A nanobody against a ferredoxin-type protein from Oxalicibacterium

The surface this nanobody covers is a patch of strands and a short loop, where hydrophobic side chains lie among charged and polar ones. It belongs to a 4Fe-4S ferredoxin-type domain-containing protein from Oxalicibacterium, of which the sequence here may be a single domain.

Target: MNTLQYLENIRRAAMKTHRETYRGWPLQVTARLCSENKDCEDCHYCPLIVVTEQQSIGFRELEVCCDRGYCSVDECVNAGIALAHQFIDCRV

Starting binder: QVQLVETGGGSVQAGDSLTLSCAASERIDSIYLMGWYRQVPGKEREPVAALAIRFGITNYADSVEGRFTISRDNAKNTMYLRMSSLKPEDTAVYYCAAADRTRGEATYDYWGQGTQVTVSS

This is the structural model for those sequences.
Amino acid sequence: MNTLQYLENIRRAAMKTHRETYRGWPLQVTARLCSENKDCEDCHYCPLIVVTEQQSIGFRELEVCCDRGYCSVDECVNAGIALAHQFIDCRV
Amino acid sequence: QVQLVETGGGSVQAGDSLTLSCAASERIDSIYLMGWYRQVPGKEREPVAALAIRFGITNYADSVEGRFTISRDNAKNTMYLRMSSLKPEDTAVYYCAAADRTRGEATYDYWGQGTQVTVSS
């Protein structure tokens, strides 16, 4: 990966964030550069997945783990959303 | 070392309003939850209000819902509790608290020293 490509990847990851509320749980998915590539040579994007569980008085912020990288920012965000939904579905 | 300091406590009459402030000694980007608790001597601290910073959402104890408002000024590292329609039952020491995502041993990692609120009939 050349320096220009690397910088473009960082910029795209920093600019792609998705927010929604799913079944009463606020969630955010941010595409980031992976610390290491686990699934393919060009899969540089890893989702940072945060969900928030409301409690009677208070909130619990939980990070949903994903150990797979993705080859595009859009694919990464969409995969992170699906993982967040699955995580929430198992807990409601 | 992060310190939380409450100010704005005092003595007021039933029906009055009072705003408490909670200032942090330094900015901590890993704080994800802030809250207010209160304690009457001889009883356990009880939660009053909470603010989830990422989404800006709040929730409140039933006894204060509609009367108290928690808010935050990120630029000043300050959280507020606006208390209106105060009742004698609101008399307590009020504590602010914050949770740090890098710690995680307890619900809240940082606590203030407390400020007294006294509401007379």
């Amino acid at each position: 990966m050349n320096t220009l490509q690397y910088l473009e990847n960082i910029r795209r990851a920093a600019m792609k964030t998705h927010r929604e509320t799913y079944r009463g749980w606020p969630l955010q998915v941010t595409a980031r550069l992976c610390s290491e590539n686990k699934d393919c040579e060009d899969c540089h994007y890893c989702p940072l997945i945060v969900v928030t569980e409301q409690q009677s008085i208070g909130f619990r912020e939980l990070e949903v783990c994903c150990d797979r990288g993705y080859c595009s920012v859009d694919e990464c965000v969409n995969a992170g959303i699906a993982l967040a939904h699955q995580f929430i579905d198992c807990r409601v | 070392q992060v310190q939380l300091v409450e100010t704005g406590g005092g003595s007021v009459q039933a029906g009055d309003s009072l705003t408490l402030s909670c200032a942090a000694s330094e900015r901590i980007d890993s704080i994800y939850l802030m809250g207010w608790y209160r304690q009457v001597p001889g009883k356990e601290r009880e939660p009053v209000a909470a603010l989830a910073i990422r989404f800006g959402i709040t929730n409140y104890a039933d006894s204060v819902e509609g009367r108290f408002t928690i808010s935050r000024d990120n630029a000043k590292n300050t959280m507020y509790l606006r208390m209106s329609s105060l009742k004698p039952e609101d008399t307590a020491v009020y504590y602010c608290a914050a949770a740090d995502r890098t710690r995680g041993e307890a619900t809240y990692d940082y606590w203030g020293q407390g400020t007294q609120v006294t509401v007379s009939s």

Numbering is sequential along each chain and follows no antibody scheme. The target's strands present R19, P26, L27, Q28, V50, T52 and Q54, and the loop from Q55 to G58 leads into F59, R60, E61 and L62. The starting binder meets this surface mostly through CDR2. Every structure and change in binding described here is computed, and none is measured.

1. Y32H and R54Y are made together. Binder Y32, in CDR1, rests against target E61. Binder R54, in CDR2, forms a salt bridge with that glutamate, lies along target Q28 and V50, and hydrogen-bonds through its backbone to target R19. Computed against the starting baseline, the pair is strongly negative for binding and is dropped. The variant has no reliable placement on the target, so losing the salt bridge is only a plausible cause.

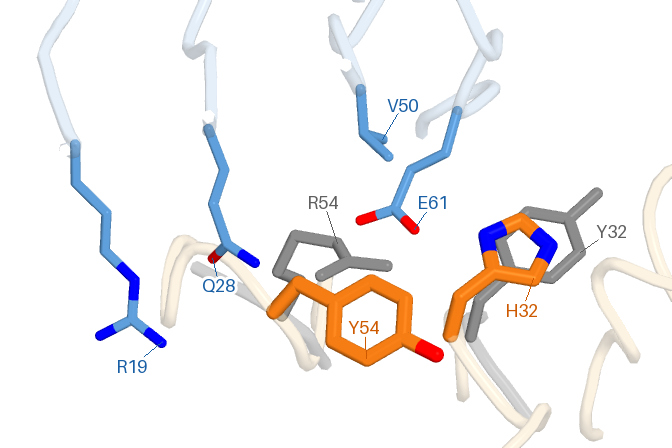
Y32H and R54Y near target R19, Q28, V50 and E61, with old side chains gray, new ones orange and target residues blue. Dashes in these pictures mark polar contacts in a single prediction; the text follows the consensus of the predictions, so the two can differ.

2. F55Y adds a hydroxyl to a CDR2 ring that touches target R19, P26, L27, Q28 and T52. Introduced into the binder, it gives a predicted affinity that is badly compromised, and the baseline stands. No dependable complex emerges. The hydroxyl may be too bulky or too costly to bury here.

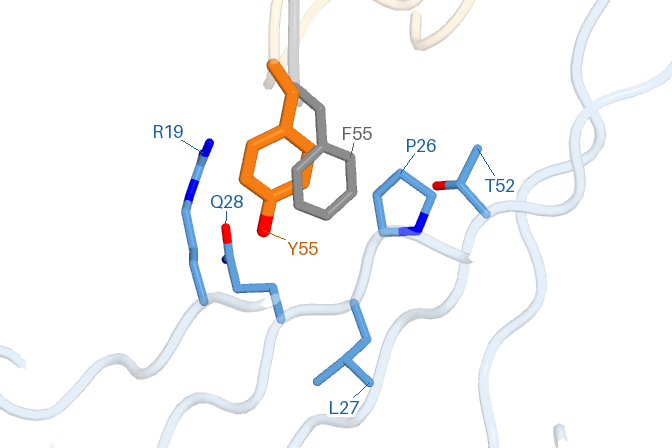
F55Y laid onto the earlier design's pose, beside target R19, P26, L27, Q28 and T52.

3. Y32N and R54L replace the binder's tyrosine and arginine that both meet target E61. Relative to the baseline, the variant is predicted to bind far worse and is set aside. Its position on the target is uncertain. Leucine cannot pair with a carboxylate, which may matter, although the two mutations are not separated.

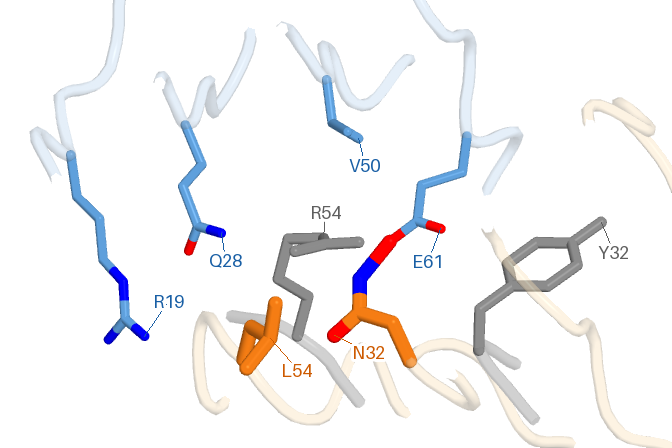
Y32N and R54L with target R19, Q28, V50 and E61.

4. R54I removes the binder's charge opposite target E61, while I57V shortens a CDR2 side chain that leans on target F59. The computed effect is strongly negative for binding, and neither is kept. Without a trustworthy structure, any loss of charge pairing or hydrophobic contact remains an inference.

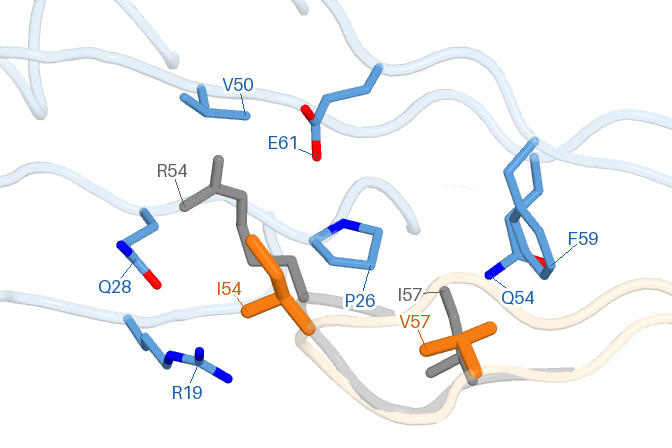
R54I and I57V laid onto the earlier design's pose, with target residues including Q28, V50, F59 and E61.

5. A52S adds a hydroxyl to a small CDR2 residue sitting against target F59. Predicted affinity is improved, and this design becomes the baseline. Binder S52 still meets F59, while binder R54 adds close packing to its salt bridge with target E61 and binder F55 loses touch with target R19. Serine may shift the loop favorably, though it shows no hydrogen bond to the target here.

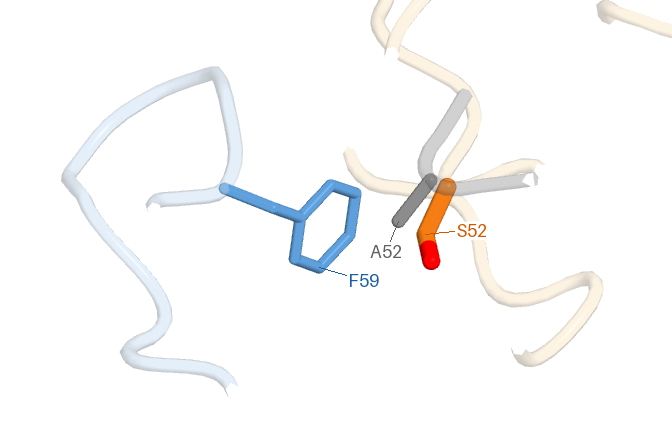
A52S beside target F59.

6. F55V puts a short, branched side chain in place of the binder's ring over target P26, L27, Q28 and T52. The variant is expected to bind far worse than the baseline, so phenylalanine stays. No convincing bound arrangement is found. Valine is probably too small to span this patch.

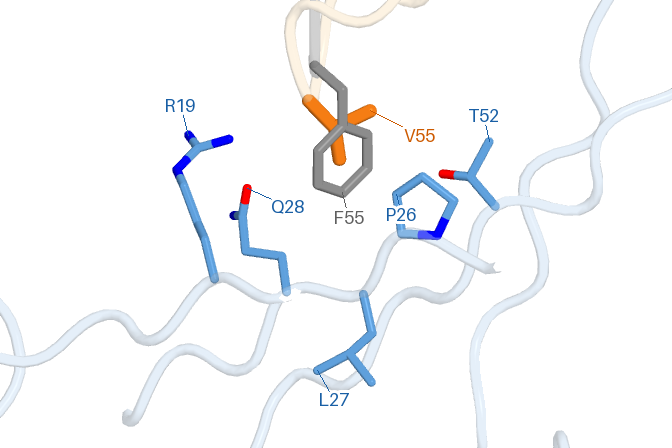
F55V with target R19, P26, L27, Q28 and T52.

7. L33S changes a CDR1 leucine that touches target F59, and R103D reverses the charge of a CDR3 residue with no lasting target contact. The pair computes as positive for binding, and both enter the baseline. Binder S33 only grazes F59, binder D103 stays free of the target, and binder Y32 now reaches target R60. A smaller residue 33 might let CDR1 settle, or less positive charge might suit the target's arginines, but the contacts do not decide the matter.

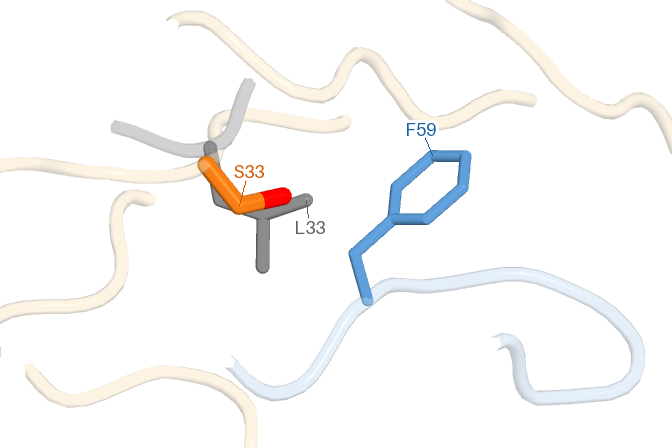
L33S beside target F59.

8. L51I moves the branch point of a CDR2 side chain that only brushes target F59. Modelled affinity is compromised, and leucine is retained. Isoleucine makes the same marginal contact, so the interface does not explain the loss.

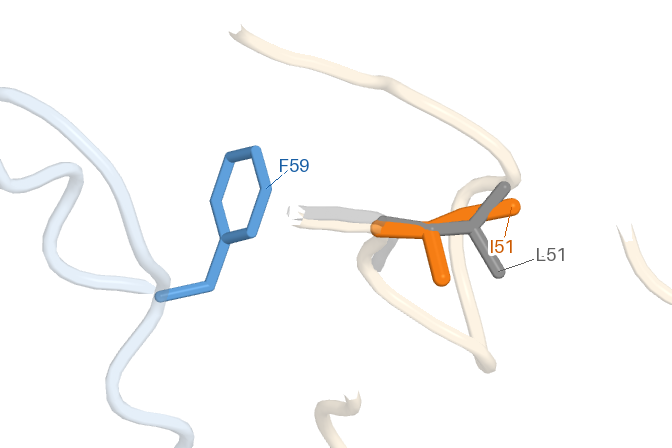
L51I beside target F59.

9. F55G removes the binder's ring from the patch around target P26. It comes with N59D, at a binder asparagine that hydrogen-bonds to the backbone of target Q55 and G58 and touches target I57 and F59. The variant is predicted to bind far worse and is discarded. It has no well-defined pose, and either mutation could be responsible: glycine offers no side chain, and aspartate lacks the amide that can donate hydrogen bonds to backbone carbonyls.

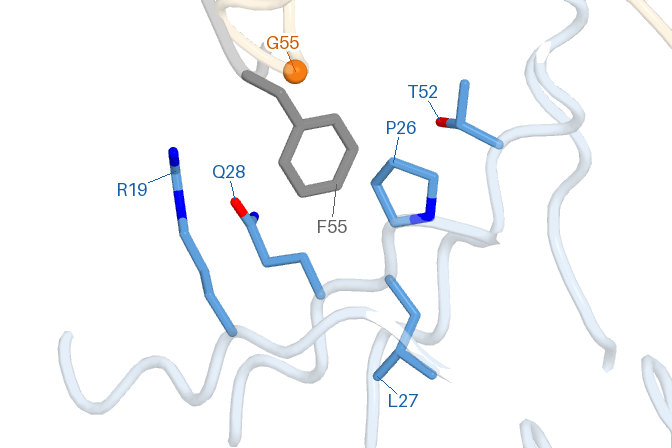
F55G laid onto the earlier design's pose, beside target R19, P26, L27, Q28 and T52.

10. R54I alone replaces the binder's arginine that contacts target R19, Q28, V50 and E61. Computed against the baseline, it is strongly negative for binding and is not adopted. Isoleucine keeps the backbone hydrogen bond to R19 and the contact with V50, but loses Q28 and the salt bridge to E61. Arginine's long, charged end therefore appears to be what matters.

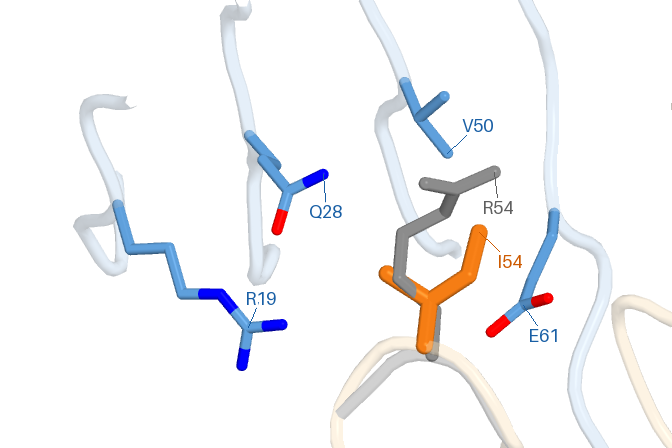
R54I with target R19, Q28, V50 and E61.

11. D29S in CDR1 and T107L in CDR3 alter residues that have no stable contact with the target. Together they give an improved predicted affinity, and both are carried forward. Binder S29 remains uninvolved, whereas binder L107 lies against target Q55, G58 and R60. Elsewhere, binder A50 gains target G58 and binder F55 loses target T52. Leucine's added coverage of the target loop is a likely reason, though it is not tested alone.

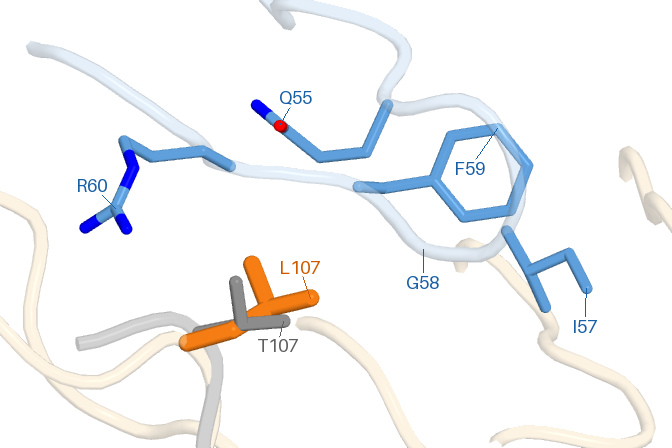
T107L with target Q55, I57, G58, F59 and R60.

12. I53T, at a CDR2 position without a steady partner, accompanies R54I at the binder's salt bridge to target E61. Relative to the new baseline, the pair is expected to bind far worse and is dropped. Binder I54 holds target R19 through its backbone and touches target V50 and E61. New hydrogen bonds join binder S33 to the backbone of target F59 and binder S52 to E61, but apparently cannot make up for the lost ion pair and target Q28 contact.

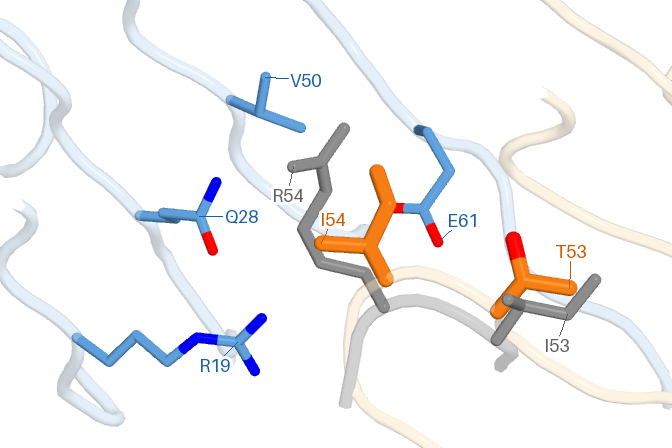
I53T and R54I with target R19, Q28, V50 and E61.

13. R54I is made by itself in this baseline, where the binder's arginine still crosses target Q28 and V50 to reach E61. Predicted affinity is severely compromised, and arginine stays. Isoleucine touches V50 and E61, binder S52 hydrogen-bonds to E61, and binder Y32 leaves target R60. R54I is thus enough for a large loss without I53T, suggesting that neutral contact with the glutamate is a poor substitute for an opposite charge.

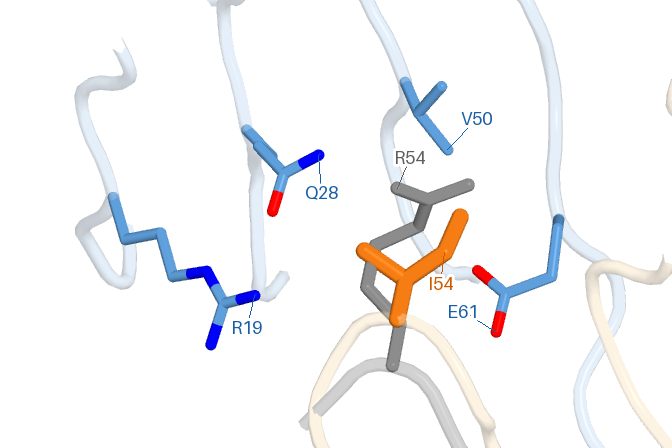
R54I among target R19, Q28, V50 and E61.

14. R54I, at the binder's partner for target E61, is combined with G104S, at a CDR3 glycine whose backbone hydrogen-bonds to target R60. The computed outcome is strongly negative for binding, leaving the baseline unchanged. Serine preserves that bond, while isoleucine keeps only its backbone bond to target R19. Binder R101 now forms a salt bridge with E61, so a charge supplied from elsewhere seems not to replace all that binder R54 does.

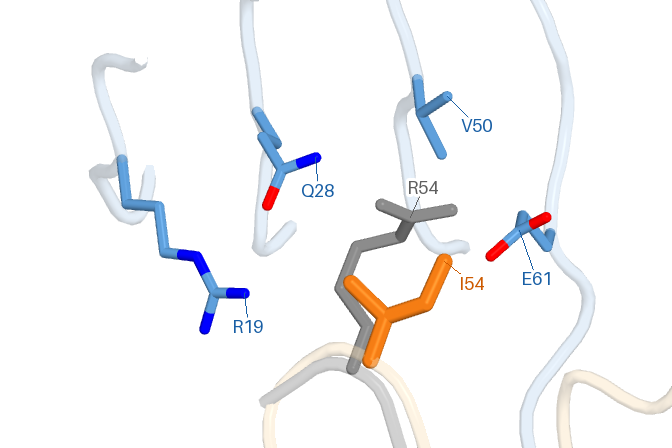
R54I near target R19, Q28, V50 and E61.

15. S52G strips the side chain from the binder's serine against target F59. Modelled affinity falls sharply, and serine is kept. The variant cannot be placed with confidence. Since alanine and serine both support a complex, a small side chain may be needed to fill this space or to restrain CDR2.

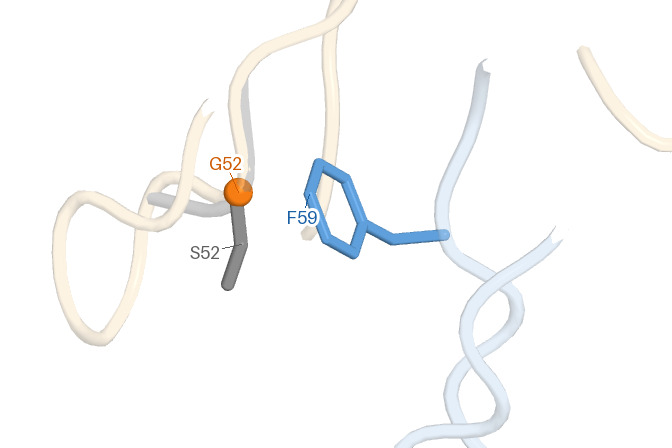
S52G laid onto the earlier design's pose, beside target F59.

16. I53T, at a binder residue with no regular target contact, is paired with F55Y, at the ring now resting on target R19, P26 and L27. The variant is predicted to bind worse than the baseline and is not kept. Tyrosine retains only P26, and binder R54 packs against target E61 instead of V50. The hydroxyl may displace the ring, in keeping with trial 2, although I53T could contribute.

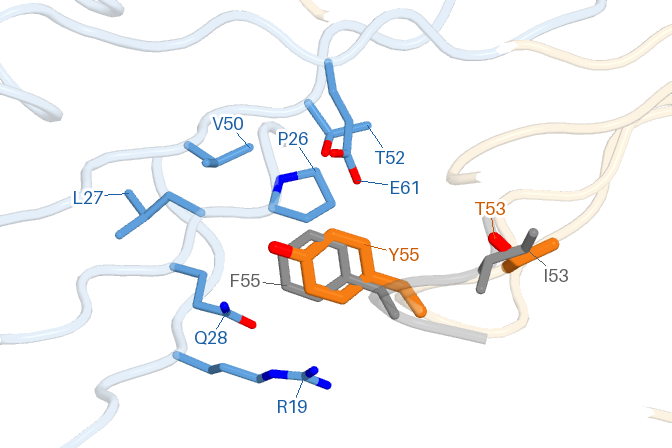
I53T and F55Y with target residues including R19, P26, L27, V50 and E61.

17. Y32T exchanges the CDR1 ring lying against target R60 and E61 for a small polar side chain. The computed result is about flat for binding, and the baseline keeps tyrosine. Threonine touches only E61, but binder S33 gains a hydrogen bond to the backbone of target F59, and binder R54 and F55 add contact with target E61 and T52 respectively. These adjustments may offset the missing ring.

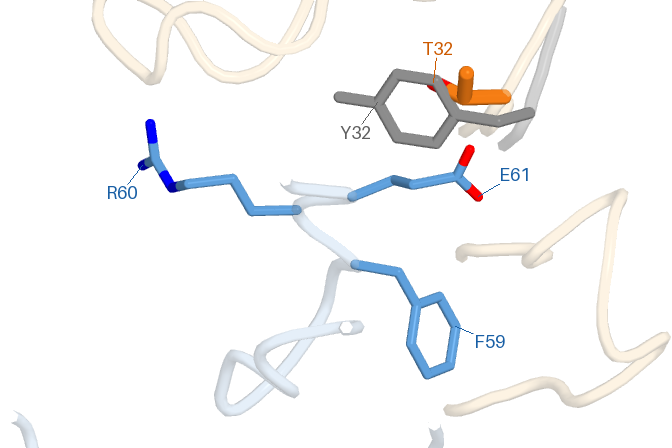
Y32T with target F59, R60 and E61.

18. R54K substitutes another basic residue for the binder's arginine at target R19, Q28, V50 and E61. Predicted affinity is compromised, and arginine remains. Lysine keeps the backbone bond to R19 and the contact with Q28, but loses V50 and the salt bridge. Charge alone seems insufficient without arginine's reach and flat guanidinium group.

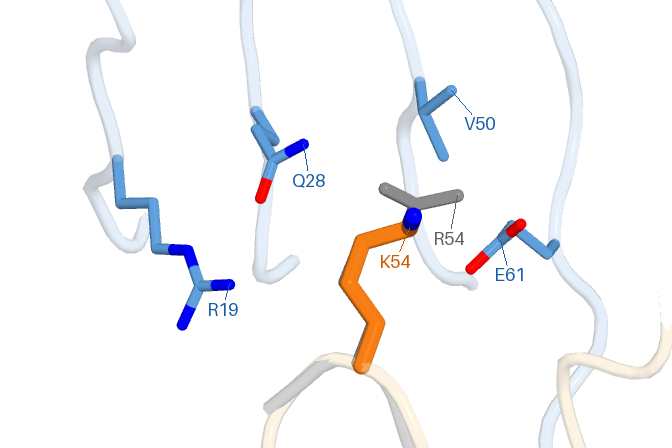
R54K with target R19, Q28, V50 and E61.

The best design is the baseline set in trial 11, carrying D29S, L33S, A52S, R103D and T107L. It is predicted to bind far better than the starting nanobody, with moderate confidence in its modelled interface.

Final binder: QVQLVETGGGSVQAGDSLTLSCAASERISSIYSMGWYRQVPGKEREPVAALSIRFGITNYADSVEGRFTISRDNAKNTMYLRMSSLKPEDTAVYYCAAADRTDGEALYDYWGQGTQVTVSS

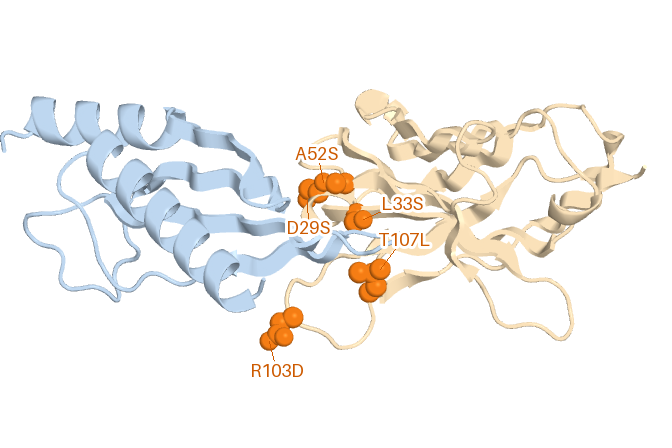
The final complex, with the target pale blue, the binder pale orange and side chains that differ from the start as orange spheres.

The predictions favor a binder anchored by CDR2. At binder position 54 they favor arginine, which crosses target Q28 and V50 to pair with E61, and at 55 phenylalanine, over target R19, P26 and L27. Target F59 is surrounded by binder A50, S52, I57 and N59, with serine preferred to alanine at 52. Binder N59 also hydrogen-bonds to the backbone of the target loop.

Around this core, the favored design covers the target loop with binder L107, holds target R60 through the backbone of binder G104, and touches target L62 with binder T102. Leucine at 107 is supported only together with serine at 29, and serine at 33 only together with aspartate at 103. Binder position 32 accepts threonine about as well as tyrosine.

The predictions argue against replacing binder R54, even with lysine, against shrinking binder F55 or adding a hydroxyl to it, and against glycine at 52 or isoleucine at 51. In these models, new contacts elsewhere never compensate for losing the arginine that meets target E61.